User: A tryptophan sits among acidic residues on the strands of my target, a DUF2188 family protein from Rhodanobacteraceae. What does an antibody Fv need to fit this site?

Target: MALVIYDIPFSPDLAGLWHVQMNGVPMENFETRVGAIAYAVQQSKLLGVHNGLQVLVSVEGADGIWREFESNAKRPVSGLQ

Starting Fv: VH: QVQLQESGPGLVKPSETLSLTCTVSGFSVSGYDWHWVRQAPGKGLEWLGVIRQSGRTFYNTPFTSRLTISVDTSKNQFSLKLSSVTAADTAVYYCARGITRYLDHWGQGTLVTVSS VL: EIVLTQSPDFQSVTPKEKVTITCRASQSIGFGLHWYQQKPDQSPKLLIKHFSELASGIPSRFSGSGSGTDFTLTINSLEAEDAATYYCQQYRRRLFTFGQGTKLEIK

Predicted complex (target, then binder):
């Protein structure tokens, strides 16, 4: 099973942009964190209907902890709080 | 192609400050996270800390009072200062580029010996 | 703090055989485990990211598996150049941590 992870940082870069990465590959940039998260969630739902893929959305919190959600992004993967 | 090179004194006296610089080639230092990792002779890897793209720093717990990591964008460099060193701080020091969760490029390492 | 414990610490291995190295986390880290290879007198090199995805240029004889607290690195047909020390690494709660290392030597 192939794993796909979308990463969304808590803080933007110095130009004020949130960079969404998929398995370390830059995908899209956003002017808001909410927009970056929404993009990743939408992509995870589109990809989650494909056989052989496991899709996670990983969001960095203000506390510096990364919380990962399965392809429908309803709740964190077990043990990641 | 990313290249990282550590530089700084190879010998530091106890109680003084260890100061290292990592020179980055191939990419702008401002576009990534930058880490320091060390390895005592014959021992494993020990993560020291990171400076994130946002400018925020996070340090491994034993080093929070002694460690400063900073970036100089004009020189495309980032640096390490570790104060109040002892013989236990003798190690090879690596700089590394961070891609969120892992370190995809490493410098070649520089040995720093703490000795009277 | 999350502690990563590798097993074994050391193993003498024979070319062409299958080698398995484990990494156990003191708390669940989900899928957030990465592997590095460090050959003698060299810098570490990223081997596997996100528990199972090979880094660029890494041969397909390497594979990773696991989740939660238990992760495995497998070398399916060992080659002499694979003699190295292998480290697992996690990133959670602002802290990167490494396992203590597993050294493989050729018999």
């Amino acid at each position: 099973m192939a794993l796909v992870i979308y990463d969304i940082p808590f803080s933007p870069d110095l130009a004020g942009l949130w960079h969404v990465q998929m398995n370390g590959v830059p995908m899209e940039n956003f002017e808001t964190r909410v927009g970056a998260i929404a993009y990743a969630v939408q992509q995870s739902k589109l990809l989650g209907v494909h056989n052989g893929l496991q899709v996670l959305v990983s969001v960095e919190g203000a506390d510096g902890i990364w919380r990962e959600f399965e392809s429908n992004a309803k709740r964190p993967v077990s043990g990641l709080q | 192609q990313v290249q990282l090179q550590e530089s700084g004194p190879g010998l530091v006296k106890p109680s003084e400050t260890l100061s290292l610089t990592c020179t980055v080639s191939g990419f702008s230092v401002s576009g990534y996270d930058w880490h320091w990792v060390r390895q005592a002779p014959g021992k494993g890897l020990e993560w020291l800390g990171v400076i994130r793209q946002s400018g925020r720093t996070f340090y491994n717990t034993p080093f929070t009072s002694r460690l400063t990591i900073s970036v100089d964008t004009s020189k495309n460099q980032f640096s390490l200062k570790l104060s109040s060193v002892t013989a236990a701080d003798t190690a090879v020091y690596y700089c590394a580029r961070g891609i969120t969760r892992y370190l995809d490029h490493w410098g070649q390492g520089t040995l720093v010996t703490v000795s009277s | 703090e999350i502690v990563l414990t590798q097993s074994p610490d050391f193993q003498s291995v024979t070319p062409k055989e299958k080698v398995t190295i484990t990494c156990r986390a003191s708390q669940s880290i989900g899928f957030g485990l990465h592997w590095y290879q460090q050959k003698p007198d060299q810098s570490p090199k990223l081997l596997i990211k996100h528990f199972s995805e090979l880094a660029s240029g890494i041969p397909s004889r390497f594979s990773g598996s696991g989740s939660g607290t238990d992760f495995t690195l497998t070398i399916n047909s060992l080659e002499a150049e694979d003699a190295a020390t292998y480290y697992c690494q996690q990133y959670r709660r602002r802290l990167f941590t490494f396992g203590q290392g597993t050294k493989l030597e050729i018999k």

Model: That tryptophan is Trp66, and the third loops of both antibody chains meet it. All structures and effects described here come from computational prediction, not measurement. H: and L: mark the binder's heavy and light chains, and target residues have no prefix. Numbering runs sequentially along each chain.

User: H:Ser54 in CDR-H2 grazes Ser11, Pro12 and Leu14. What does H:S54V do?

Model: The mutant ranks worse than the start and has no reliable placement on the target. A branched, nonpolar side chain may fit poorly beside this target loop.

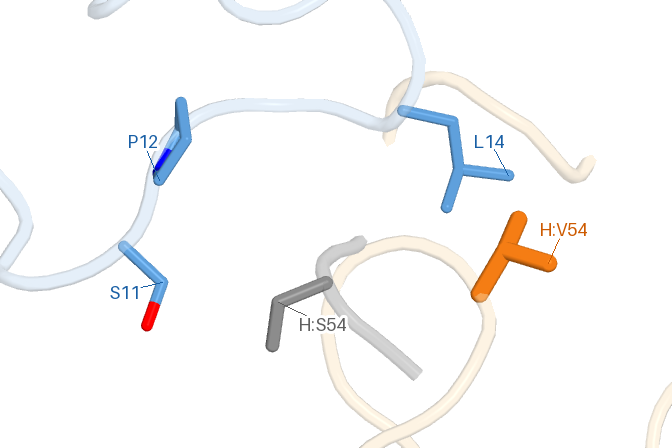
H:S54V is laid onto the earlier pose, with the old side chain gray, the new one orange, and target residues Ser11, Pro12 and Leu14 blue. These views use one predicted model apiece and draw its polar contacts as dashes; some don't hold up in repeat predictions, and the text doesn't count them.

User: L:Arg92 in CDR-L3 rests against Leu80. How about L:R92I?

Model: Predicted affinity is about the same, so the start remains the working design. The isoleucine makes a backbone-to-backbone hydrogen bond with Trp66, which needs no particular side chain.

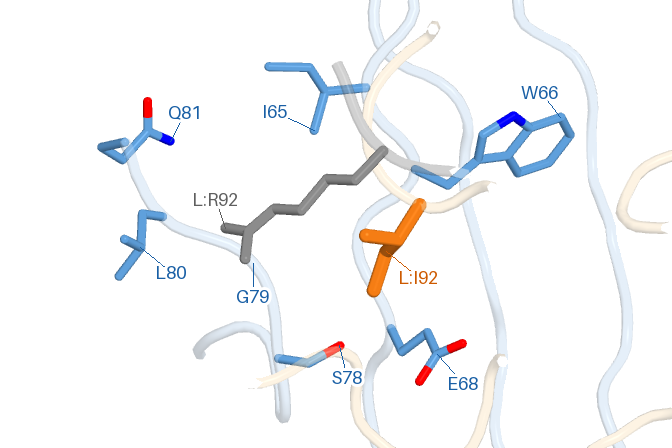
L:R92I is shown with Ile65, Trp66 and Leu80.

User: H:Arg101 in CDR-H3 forms salt bridges with Asp7 and Glu68, hydrogen-bonds to Ser58 and lies against Trp66. What happens with H:R101W?

Model: It is predicted to destabilize the complex, and no dependable pose emerges. Tryptophan offers a broad surface but no positive charge, which these acidic neighbors probably favor.

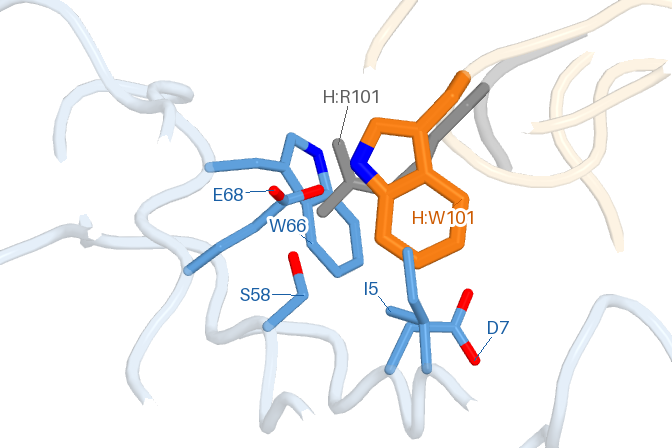
H:R101W appears among Asp7, Ser58, Trp66 and Glu68.

User: What about H:S54H, at the serine bordering Ser11, Pro12 and Leu14?

Model: This scores below the working design. The binding geometry is uncertain, though the ring may need more room than the loop allows.

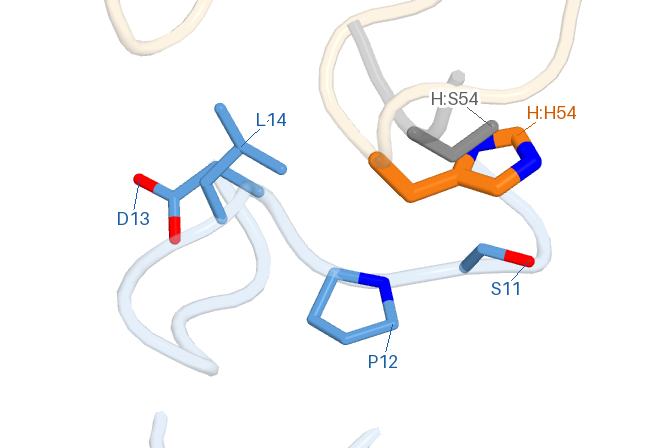
H:S54H is drawn beside Ser11, Pro12, Asp13 and Leu14.

User: H:Arg52 in CDR-H2 makes a salt bridge with Glu60. How does H:R52Y fare?

Model: The replacement is expected to hurt. The model cannot place this mutant with confidence, plausibly because neutral tyrosine cannot sustain the charge pair.

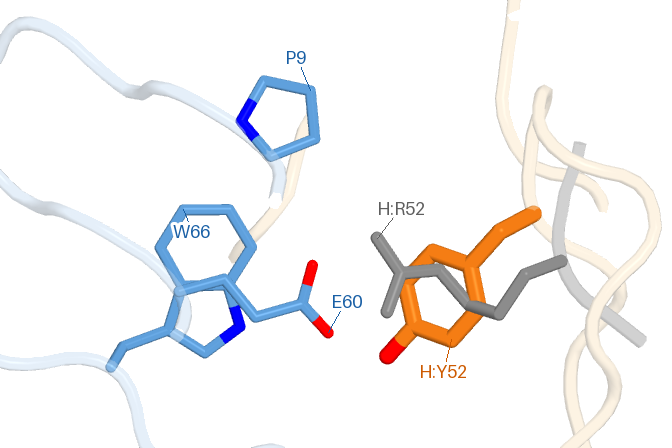
H:R52Y is shown near Pro9, Glu60 and Trp66.

User: And H:R52S, at that same partner of Glu60?

Model: Predicted affinity is lower, again without a trustworthy pose. Both a large and a small neutral residue fall short, suggesting that arginine's charge and reach matter.

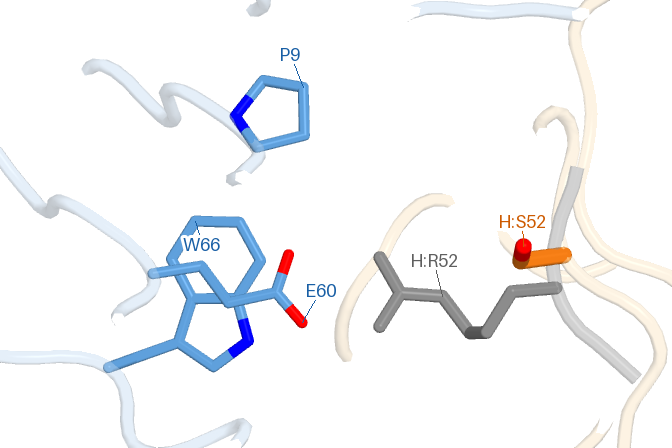
H:R52S appears with Pro9, Glu60 and Trp66.

User: The framework residue L:Lys49 brushes Asn23. What follows from L:K49Q?

Model: It ranks better and becomes the working design. Glutamine still only brushes Asn23, but contacts shift elsewhere. H:Gln53 now meets Asp13 and makes a backbone hydrogen bond with Leu14, while H:Tyr102 bonds to the backbone of Gly24. L:Phe31 leaves Leu3 and Gln54, and L:Tyr91 loses its packing against Trp66. Removing a positive charge may let the Fv settle differently, though the local contact does not explain the gain.

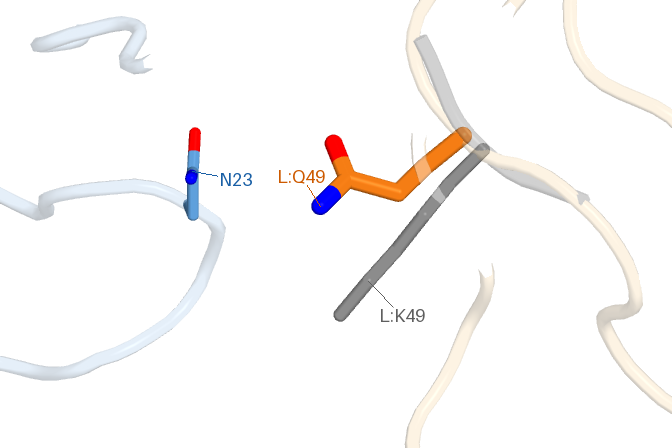
L:K49Q is drawn next to Asn23.

User: H:Tyr32 in CDR-H1 has faint contact with Gln21 and Pro26. What does H:Y32F change?

Model: It scores level with the working design and is not kept. Phenylalanine makes no consistent target contact, so the tyrosine hydroxyl seems to add little.

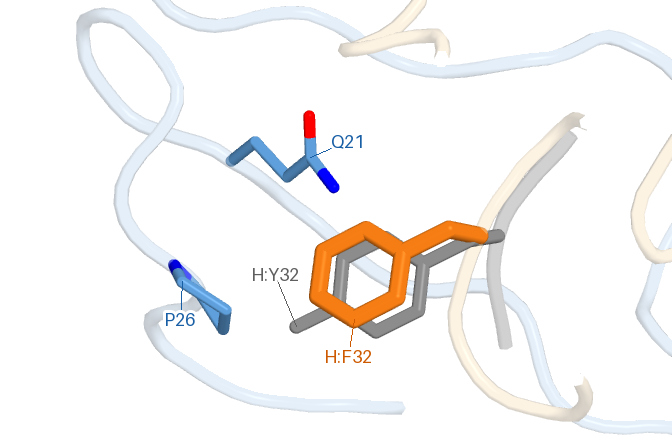
H:Y32F is shown with Gln21 and Pro26.

User: What about H:R101Y, replacing the arginine that engages Asp7, Glu68, Ser58 and Trp66?

Model: That mutant ranks far worse, and its pose is unresolved. Neither aromatic tried here substitutes for arginine, which points to a need for positive charge in this acidic patch.

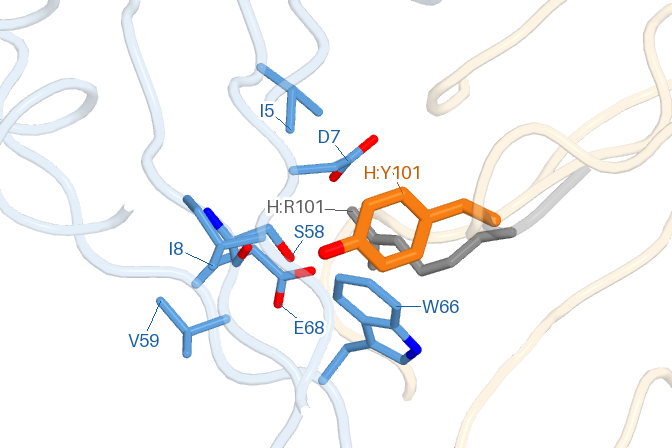
H:R101Y is laid onto the earlier pose, near Asp7, Ser58, Trp66 and Glu68.

User: H:Gly55 in CDR-H2 just reaches Leu14. How does H:G55M compare?

Model: It is expected to hurt. Methionine does lie against Leu14, but H:Gln53 loses its backbone bond to that residue, and L:Glu53 loses its hydrogen bond and packing with Leu3. Glycine's small size or flexibility may support a loop shape worth more than the added hydrophobic contact.

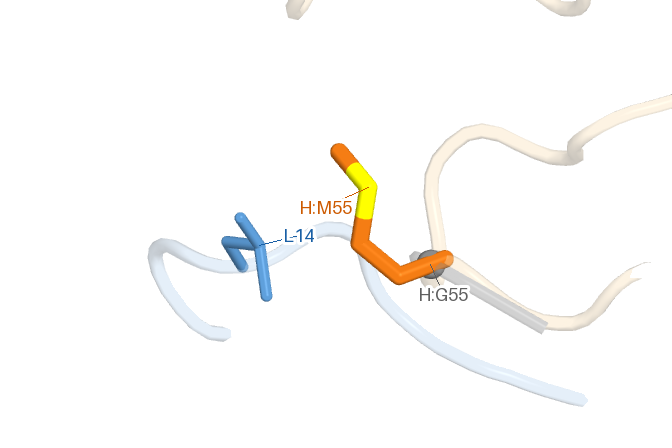
H:G55M appears beside Leu14.

User: In the working design, L:Tyr91 of CDR-L3 only skims Trp66. What does L:Y91S do?

Model: It scores far above the working design and is carried forward with L:K49Q. Serine also only skims Trp66, but backbone hydrogen bonds form between L:Arg92 and Trp66 and between L:Arg94 and Gly64, and H:Arg101 gains packing against Asp7. The bonds from H:Tyr102 to Gly24 and L:Glu53 to Leu3 disappear, as does the contact of L:Arg93 with Ile65. Removing the bulky ring probably lets CDR-L3 pair with the target strand.

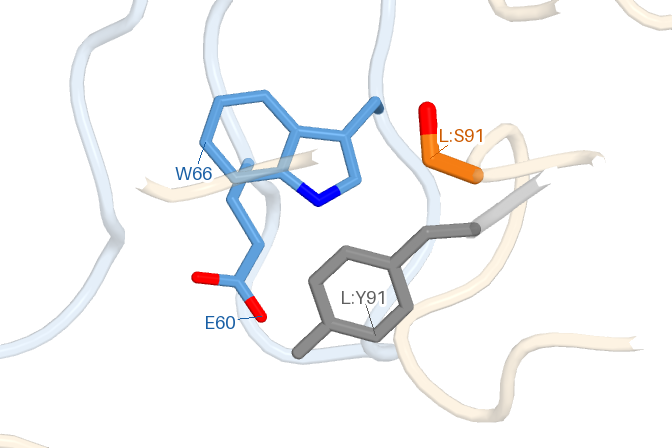
L:Y91S is drawn with Glu60 and Trp66.

User: H:Gln53 leans on Asp13 and shares a backbone hydrogen bond with Leu14. What about H:Q53K?

Model: The ranking hardly moves, so glutamine stays. Lysine keeps the Asp13 contact without forming a salt bridge and lacks the Leu14 bond, while L:Glu53 regains its bond to Leu3. These changes may offset one another.

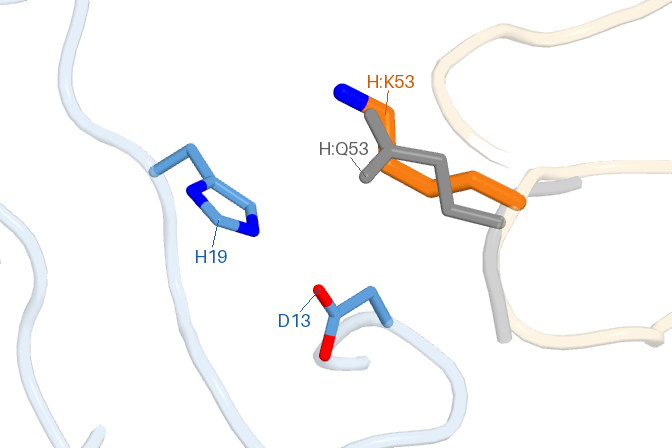
H:Q53K is shown near Asp13 and His19.

User: H:Thr100 in CDR-H3 sits against Asp7 and Trp66. What is predicted for H:T100R?

Model: It is predicted to stabilize the complex and joins the working design. The arginine forms a salt bridge with Asp7, hydrogen-bonds to the backbones of Asp7 and His19, and lies along Pro9, Gln21 and Trp66. H:Arg101 and L:His50 give up their Asp7 contacts. The long, charged side chain apparently repays that loss by reaching more of the target.

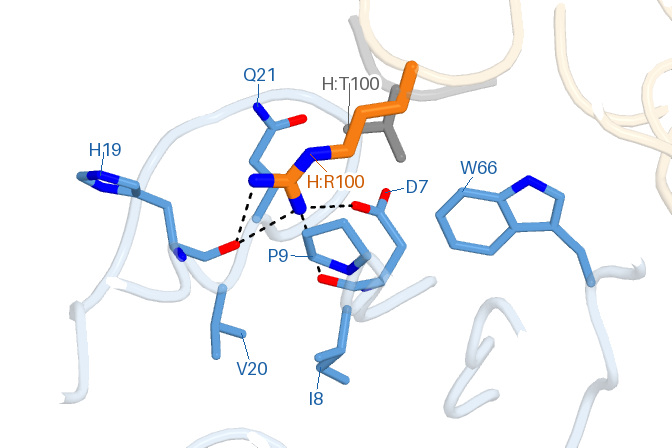
H:T100R appears among Asp7, Pro9, His19, Gln21 and Trp66.

User: H:Ser54 now lightly contacts the stretch from Ser11 to Leu14. How does H:S54M do?

Model: Its predicted affinity is lower, although methionine settles against Ser11. Valine, histidine and methionine all trail serine, so a small polar residue seems to suit this spot.

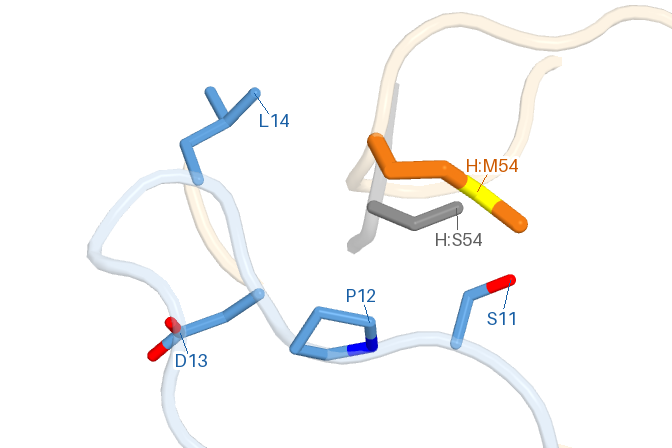
H:S54M is drawn beside Ser11, Pro12, Asp13 and Leu14.

User: L:Gln49 now has a glancing contact with Ile5. What about L:Q49F?

Model: The two rank about equally, and glutamine is retained. Phenylalanine rests on Asn23, L:Phe31 gains contact with Ile5, and L:Phe51 and L:Glu53 engage Leu3, all without net benefit. This fits the idea that shedding lysine's charge matters more than which neutral residue follows.

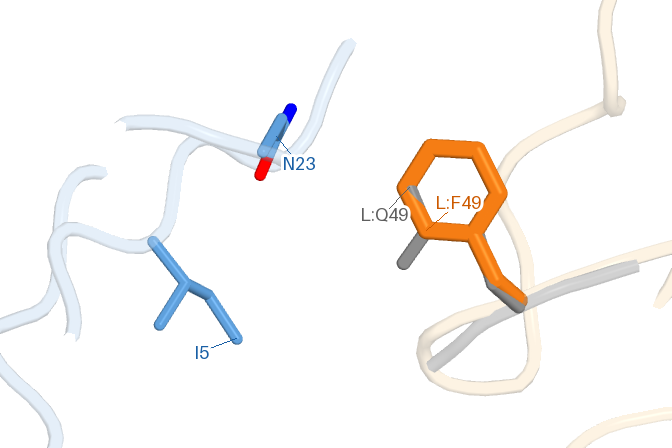
L:Q49F is shown with Ile5 and Asn23.

User: H:Ile99 in CDR-H3 covers Gly24. What does H:I99F do?

Model: It scores below the working design. Phenylalanine covers Gly24 too, so the contacts leave the drop unexplained.

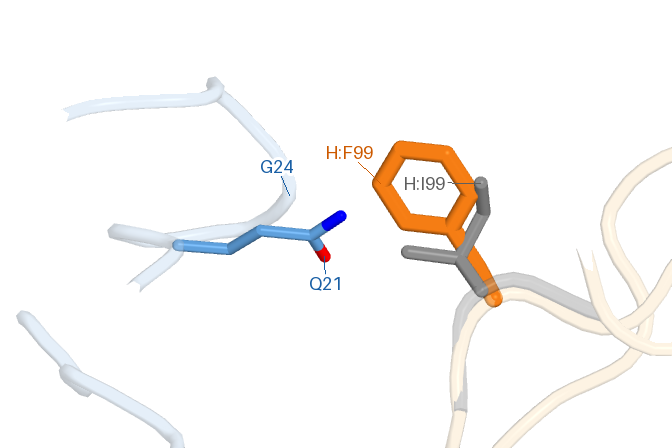
H:I99F appears near Gln21 and Gly24.

User: L:Arg94 lies against Gly64, and their backbones share a hydrogen bond. How does L:R94L fare?

Model: The replacement is predicted to destabilize the complex. Leucine scarcely reaches Gly64, and the backbone bond is gone. Arginine may help position the loop, perhaps through attraction to nearby Glu60 and Asp63.

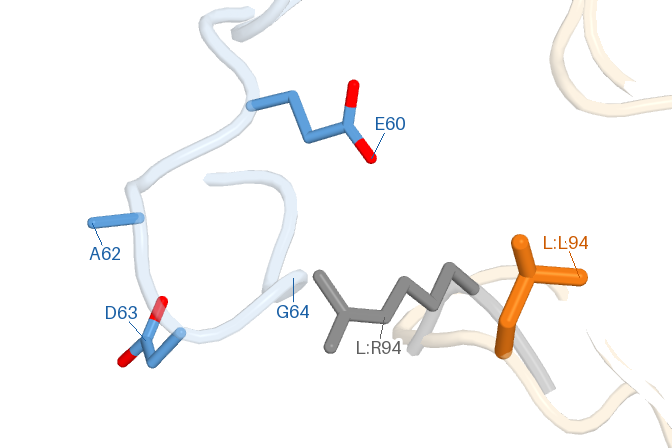
L:R94L is drawn with Glu60, Ala62, Asp63 and Gly64.

User: Which design comes out best overall?

Model: The one carrying L:K49Q + L:Y91S + H:T100R. It ranks far better than the start, and its interface is predicted with confidence.

Its sequence: VH: QVQLQESGPGLVKPSETLSLTCTVSGFSVSGYDWHWVRQAPGKGLEWLGVIRQSGRTFYNTPFTSRLTISVDTSKNQFSLKLSSVTAADTAVYYCARGIRRYLDHWGQGTLVTVSS VL: EIVLTQSPDFQSVTPKEKVTITCRASQSIGFGLHWYQQKPDQSPKLLIQHFSELASGIPSRFSGSGSGTDFTLTINSLEAEDAATYYCQQSRRRLFTFGQGTKLEIK

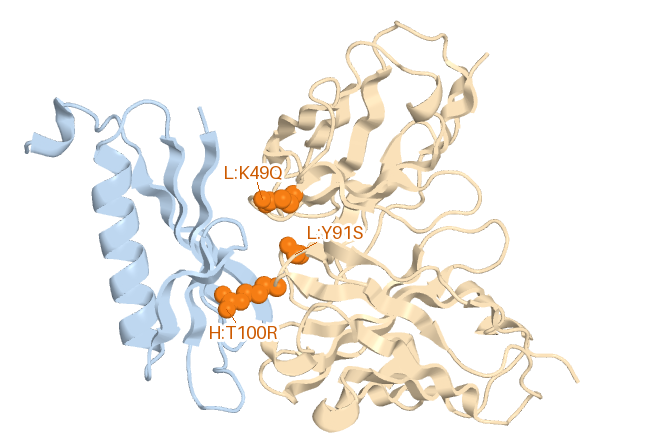
The whole final complex is shown with the target pale blue, the binder pale orange and the side chains that differ from the start as orange spheres.

User: So what does this target want from a binder?

Model: The predictions favor arginines facing the acids around Trp66: H:Arg52 for Glu60, H:Arg100 for Asp7 and H:Arg101 for Glu68, with the latter two also lying against the tryptophan. They also favor backbone pairing of CDR-L3 with Gly64 and Trp66, apparently helped by a small L:Ser91 and by L:Arg94.

Around that core, the preference is for small H:Ser54 and H:Gly55 beside the target loop, H:Ile99 over Gly24, and a neutral residue such as L:Gln49 in the framework. The predictions argue against neutral replacements for H:Arg52, aromatics in place of H:Arg101 or H:Ile99, leucine in place of L:Arg94, and extra bulk at the small positions, even when it adds a contact.